User: The target is a fungal CENP-V/GFA domain-containing protein: MPTSNSHSNFPLSGSAQDGWSKEDEATATCFCGAVQLAFPTQGPGLVNTFVCHCHDCRKITASMFASNFTVADTHLKHLRGQENLTKFSQANTIKTHNSMTNYFCSTCGTLLYRVSSGSPGYSILRIGTIDDFDLQETKLKPQVEQFVEGRVAWLEKLNLGVPQVEGRMATAEDIHG
The starting minibinder is: GSKTYTVEELALIAREEGVLGLTIAMSEMKEGMTEEEMVQAYLDVFAYLGQDLPEYKESVRFLARDTWNN

Modelled complex:
Amino acid sequence: MPTSNSHSNFPLSGSAQDGWSKEDEATATCFCGAVQLAFPTQGPGLVNTFVCHCHDCRKITASMFASNFTVADTHLKHLRGQENLTKFSQANTIKTHNSMTNYFCSTCGTLLYRVSSGSPGYSILRIGTIDDFDLQETKLKPQVEQFVEGRVAWLEKLNLGVPQVEGRMATAEDIHG
Amino acid sequence: GSKTYTVEELALIAREEGVLGLTIAMSEMKEGMTEEEMVQAYLDVFAYLGQDLPEYKESVRFLARDTWNN
Repeated sequence: MPTSNSHSNFPLSGSAQDGWSKEDEATATCFCGAVQLAFPTQGPGLVNTFVCHCHDCRKITASMFASNFTVADTHLKHLRGQENLTKFSQANTIKTHNSMTNYFCSTCGTLLYRVSSGSPGYSILRIGTIDDFDLQETKLKPQVEQFVEGRVAWLEKLNLGVPQVEGRMATAEDIHG
Repeated sequence: GSKTYTVEELALIAREEGVLGLTIAMSEMKEGMTEEEMVQAYLDVFAYLGQDLPEYKESVRFLARDTWNN
């Protein structure tokens, strides 16, 4: 049994232990606990779930891929710490020249979500920030892998059993054209 | 009116704009479709992309259902 009687299905992670999960809504919290979001666990509001292997995702997450879920902004709640978010915007590596803005906790550096100027009204959250780890295995499990041409070779046998879509990663010509 | 895309156009969107771009485009077609037609449209796109293994069908149905419910 977990040491917290209100969180028997929640493993302990990070500094905050006040995350929750309800029938159709749950929380995502940064490592230090300063930033907490609430998101829908089903439609309406939960748009898709996916893994991205592109090189920008690897760089910005400092990991071998990004694990994402998309939420309609009308259903995303900033429960606390919105003023504690710092952001980084850029467009110079992106084929379409849309701006991508990533939002981080300014205290602990946890990457919470990104937005694209090409997809207004949607926020792409990171599955790893979800407090209820069972949701990562169920309702929020990635259903598609994209930019799979960027998958590192030593993860070749990591097979999620979902469709694998190639993309066309930007080149210097695409960006400066 | 509703927007219409060919399977080839949807596949290109998936490659160029990722799965969110595909989801948005599918949502634009929703008014002229049933839920089952939405599922089939996703299946057709993934088949065009060479991604039609039997074990993928359940994930595709989840993706289509999410689109339909939004």
Where do they meet?

Advisor: Binder helix 2 lies against target strand residues including V47, N48, F50 and V144. Helices 1, 3 and 4 meet the target loop G161 to E166, and the binder's tail reaches target G43 to L46. Structures and binding effects alike are computed here, not measured. Each trial edits the best design so far, the parent sequence.

User: What does N to Y at position 70 do?

Advisor: It brings a large predicted loss. The binder's terminal N70 touches target P44 and hydrogen-bonds to the backbone of G45 and L46. The tyrosine variant cannot be placed reliably, perhaps because the ring fits that loop poorly.

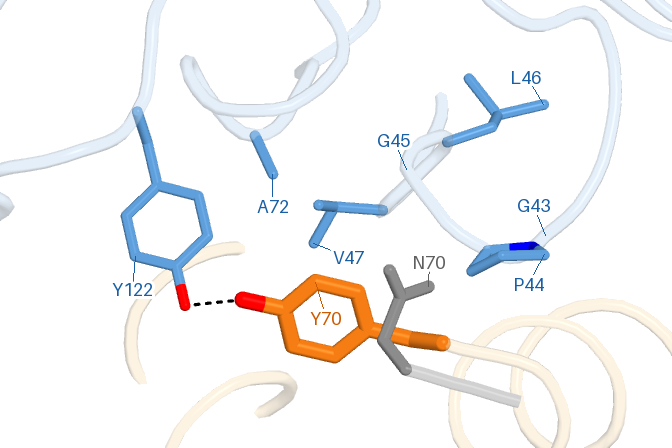
N to Y at position 70, old side chain gray and new orange, with target residues including P44, G45 and L46 in blue. Only one of the repeated predictions is pictured each time, with dashes for its possible hydrogen bonds; the text goes by what most predictions agree on, which may be fewer bonds.

User: And D to N at position 66?

Advisor: This is predicted to bind better and becomes the parent sequence. In helix 4, D66 only grazes the target, whereas N66 hydrogen-bonds to the backbone of target L46 and rests against V47. An amide can donate a hydrogen bond where a carboxylate cannot, which probably helps.

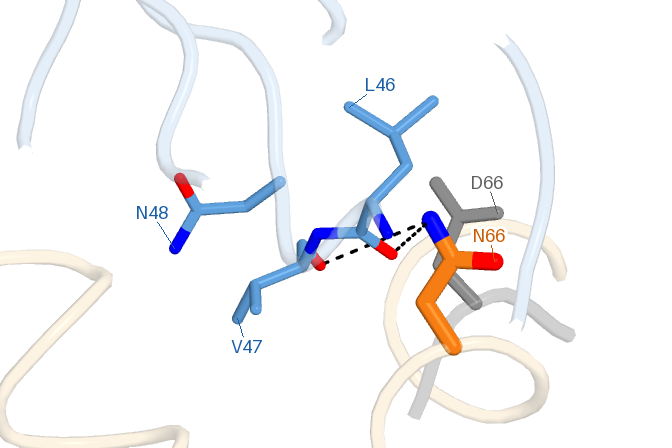
D to N at position 66, beside target L46, V47 and N48.

User: What about V to S at position 19?

Advisor: A predicted gain, so it is carried forward. This helix 2 residue gives up nonpolar contact with target F50 and V144 but adds hydrogen bonds to N48 and Q146, keeping its backbone bond to Q146. The polar partners apparently repay the lost packing.

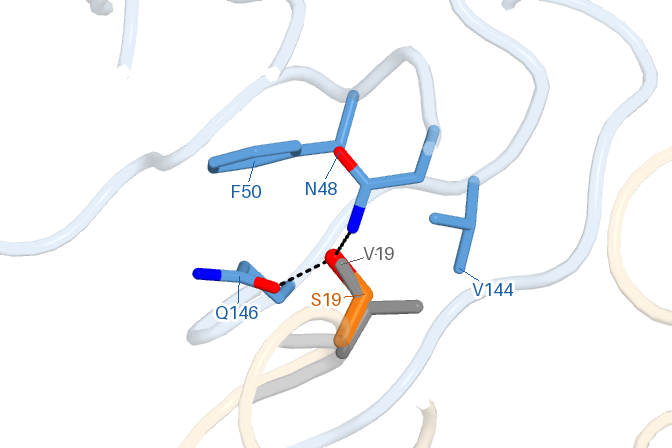
V to S at position 19, among target N48, F50, V144 and Q146.

User: F to D at position 62?

Advisor: It is predicted to bind far worse. In helix 4, F62 lies against target Q143, which aspartate hardly reaches, and binder L20, I24 and F46 also lose contacts. The ring may help seat the wider interface.

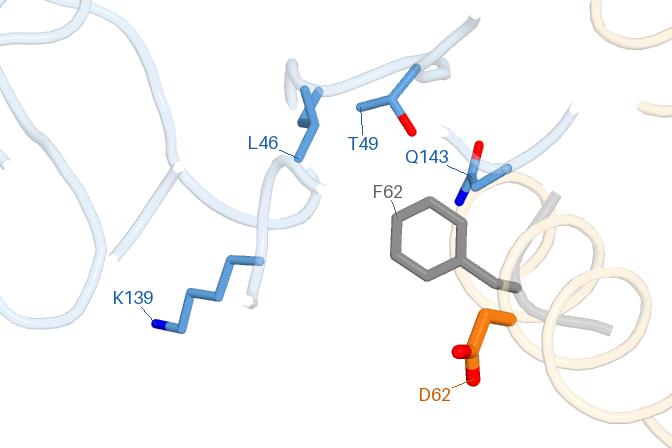
F to D at position 62, with target K139 and Q143.

User: How about R to K at position 15, F to V at position 46 and N to Y at position 70?

Advisor: Together they give a large predicted loss, and the binder's placement becomes uncertain. In the parent sequence, R15 in helix 1 meets target E166 to R168, and F46 in helix 3 covers target V144, P163 and V165. Binder Y70 is already costly alone, so the other edits cannot be judged.

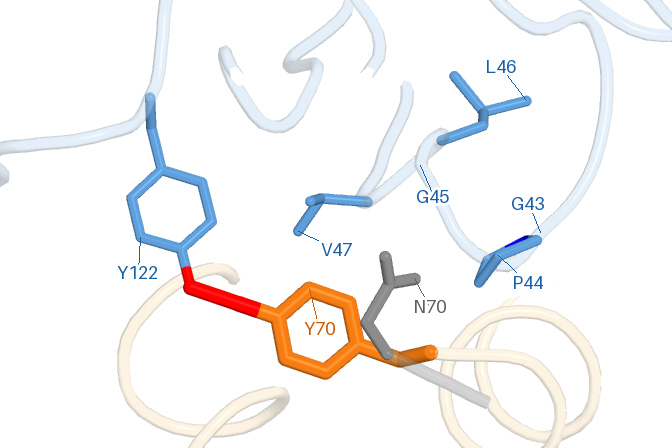
N to Y at position 70, near target G43 to V47.

User: T to I at position 23?

Advisor: The predicted loss is large. In helix 2, T23 touches target V47. Isoleucine also reaches N48, but binder L63 loses its contact there and binder N66 loses its bond to target L46. The extra bulk may displace these neighbors.

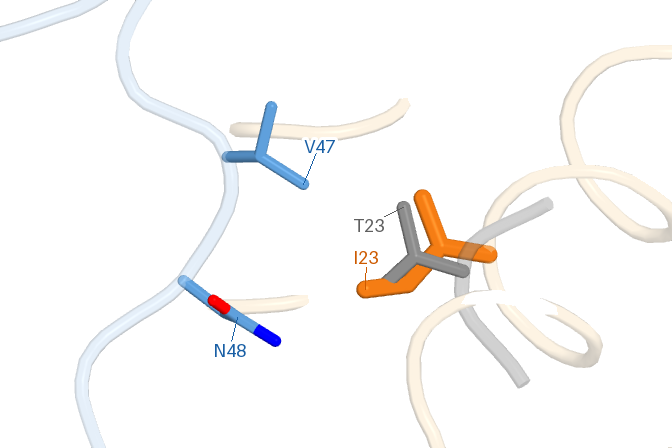
T to I at position 23, beside target V47 and N48.

User: What of L to E at position 12, A to L at position 14 and S to I at position 19?

Advisor: The combination is predicted to bind better, and all three join the parent sequence. In helix 1, E12 forms a salt bridge with target R168 where leucine has no steady contact, and L14 leans on target V165, which alanine only brushes. Binder I19 trades serine's side-chain hydrogen bonds for packing against target N48, F50 and V144. Charge pairing and nonpolar burial could both contribute, but no edit is isolated.

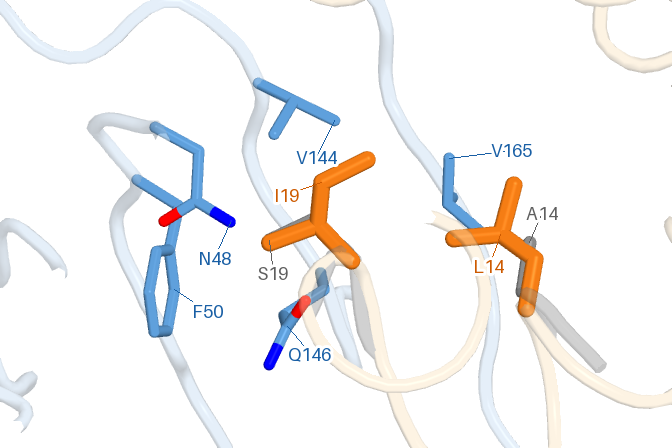
S to I at position 19 and A to L at position 14, with target N48, F50, V144, Q146 and V165.

User: L to W at position 49?

Advisor: That is predicted to bind much worse. In helix 3, L49 only skims target V165, and tryptophan finds no lasting contact. The contacts do not explain so large a drop.

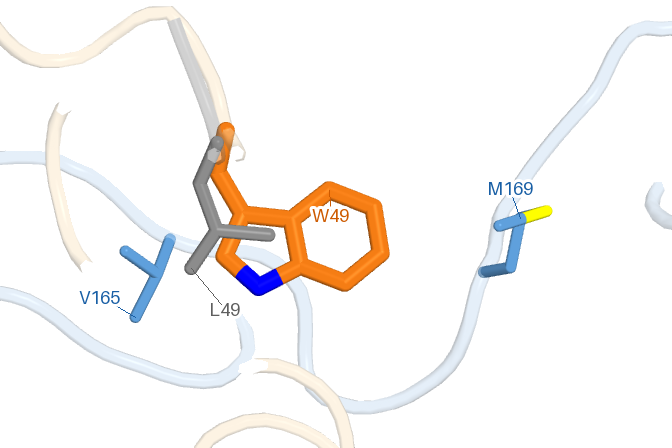
L to W at position 49, with target V165 and M169.

User: Q to R at position 51?

Advisor: A large predicted loss follows. This binder loop residue keeps its packing and hydrogen bond at target Q164, and arginine even adds a salt bridge to E166. The cause is unclear, but an added charge pair evidently guarantees nothing.

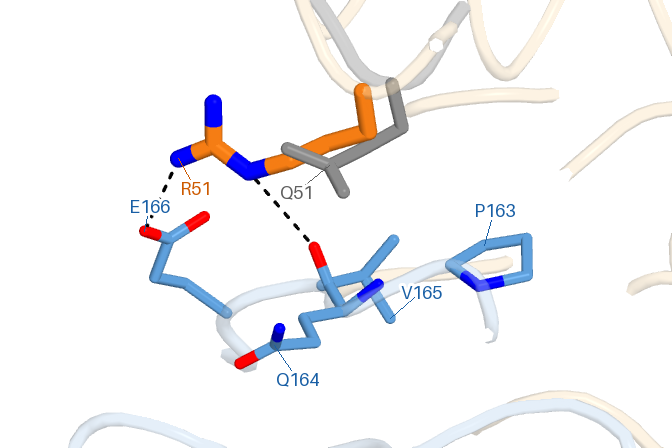
Q to R at position 51, alongside target P163 to E166.

User: And R to Q at position 15, L to Y at position 20 and F to Y at position 62?

Advisor: This set is predicted to bind far worse. Binder Q15 keeps the backbone bond to target R168 while removing a like charge beside it. In helix 2, Y20 retains leucine's contacts with target T70, S119 and I124 but exchanges Y122 for S116. Binder Y62 adds a hydrogen bond to the backbone of target K139. Crowding at position 20 is possible, though the effects cannot be separated.

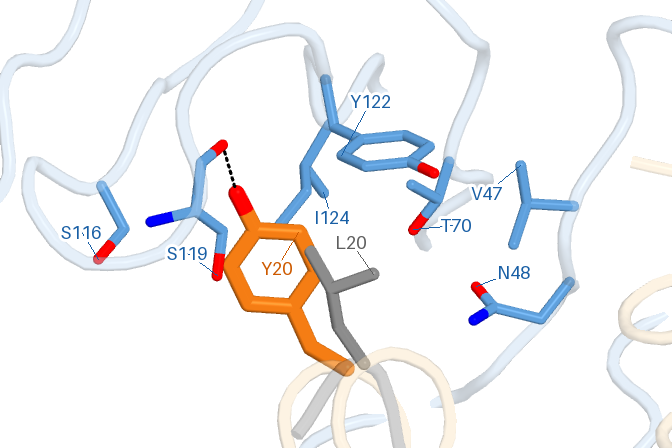
L to Y at position 20, among target T70, S116, S119, Y122 and I124.

User: G to F at position 18, I to D at position 19 and S to M at position 59?

Advisor: They bring a large predicted loss, with no dependable bound arrangement. In the parent sequence, loop residue G18 sits near target Q146 and F147, I19 covers target F50 and V144, and S59 in helix 4 hydrogen-bonds to target Q143. Added bulk, a buried charge or the missing hydroxyl could each be responsible.

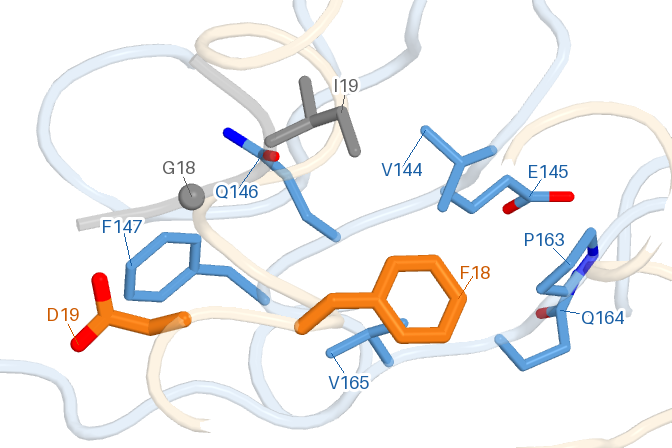
I to D at position 19 and G to F at position 18, overlaid on the parent sequence's pose near target V144, Q146 and F147.

User: E to I at position 55?

Advisor: It is predicted to bind worse. Either side chain in helix 4 makes only glancing contact with target G161, so the interface offers no explanation.

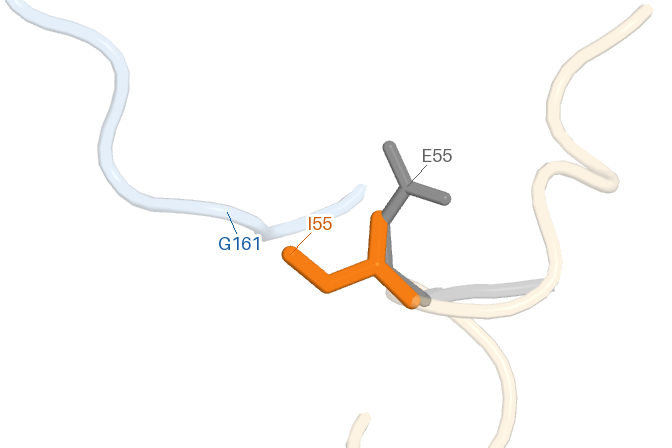
E to I at position 55, near target G161.

User: What about R to K at position 15, Y to V at position 56 and N to Q at position 70?

Advisor: The result is a large predicted loss. Binder K15 keeps arginine's contacts, and Q70 keeps the bonds to target G45 and L46 while shifting from P44 to V47. In helix 4, V56 touches target V162 and P163 but lacks tyrosine's reach to G161. Either packing change might matter.

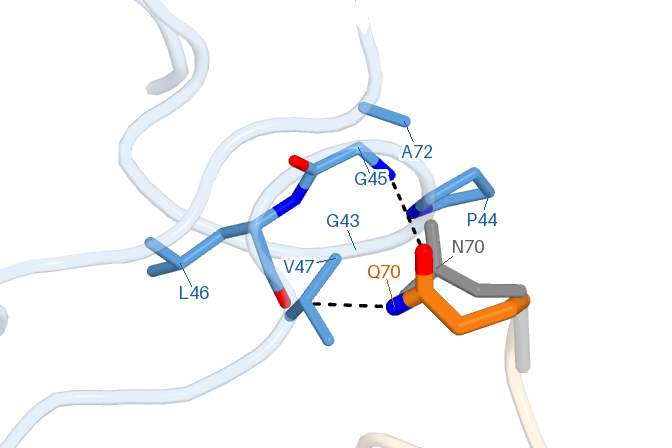
N to Q at position 70, beside target P44 to V47.

User: Q to E at position 51, Y to A at position 56 and F to D at position 62?

Advisor: This variant is predicted to bind worse. Binder E51 keeps the bond to target Q164, A56 loses target G161, and D62 scarcely meets target Q143. The drop is milder than for D62 alone in an earlier parent sequence, possibly cushioned by a new salt bridge from binder E16 to target R168.

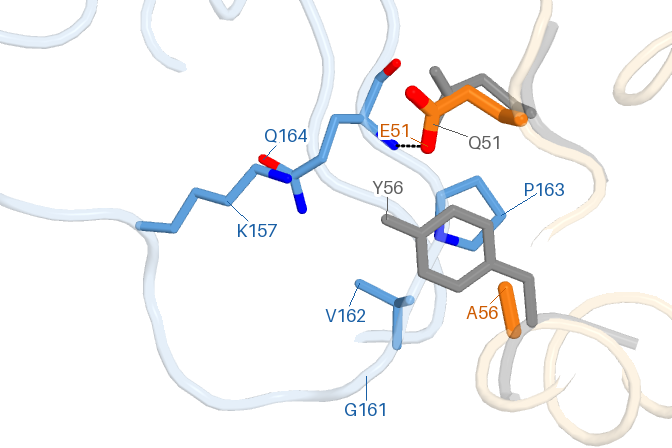
Y to A at position 56 and Q to E at position 51, with target G161 to Q164.

User: Y to L at position 56?

Advisor: Leucine is predicted to bind far worse. It keeps target V162 and P163 but loses G161, as valine and alanine do. This suggests that tyrosine's long, flat side chain covers the loop better than smaller aliphatic ones.

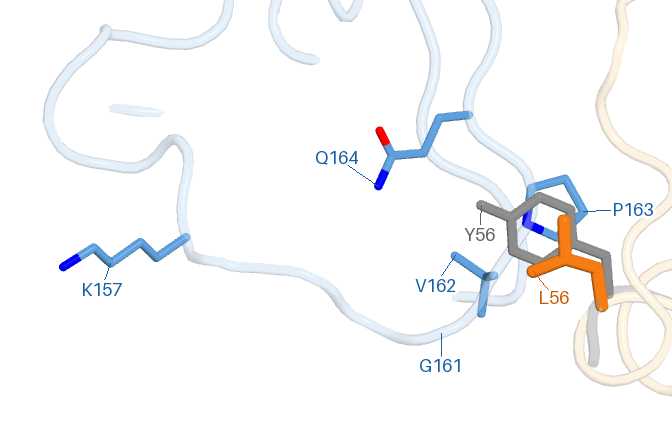
Y to L at position 56, with target K157 and G161 to Q164.

User: Which design comes out best?

Advisor: The one from trial 7, predicted to bind far better than the start, carries E12, L14, I19 and N66: GSKTYTVEELAEILREEGILGLTIAMSEMKEGMTEEEMVQAYLDVFAYLGQDLPEYKESVRFLARNTWNN

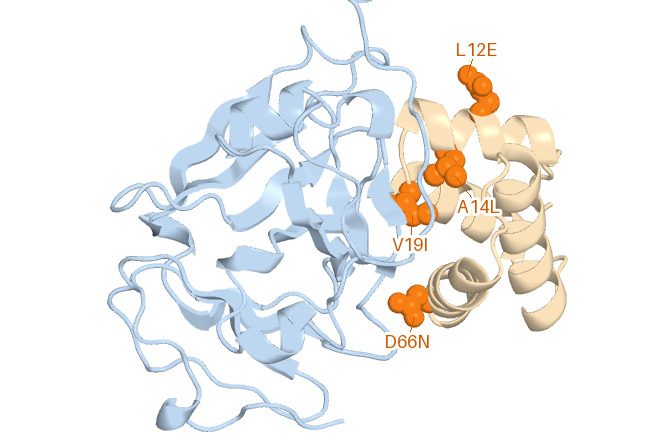
The final complex, target pale blue and binder pale orange, with side chains that differ from the start as orange spheres.

User: What does this target want from a binder?

Advisor: The predictions favor nonpolar coverage from binder I19, L20 and F46, with aromatic Y56 along target G161 to P163 and F62 against target Q143. Position 19 also accepts a hydrogen-bonding serine. Compact polar residues complete the fit: binder N66 and N70 bond to the target backbone at G45 and L46, T23 to target N48, and S59 to target Q143. Acidic E12 facing target R168 and L14 on target V165 are favored as a group with I19.

The predictions argue against aspartate at binder position 62 or 66, isoleucine at 23 or 55, tryptophan at 49, arginine at 51, smaller aliphatic residues at 56 and tyrosine at 70.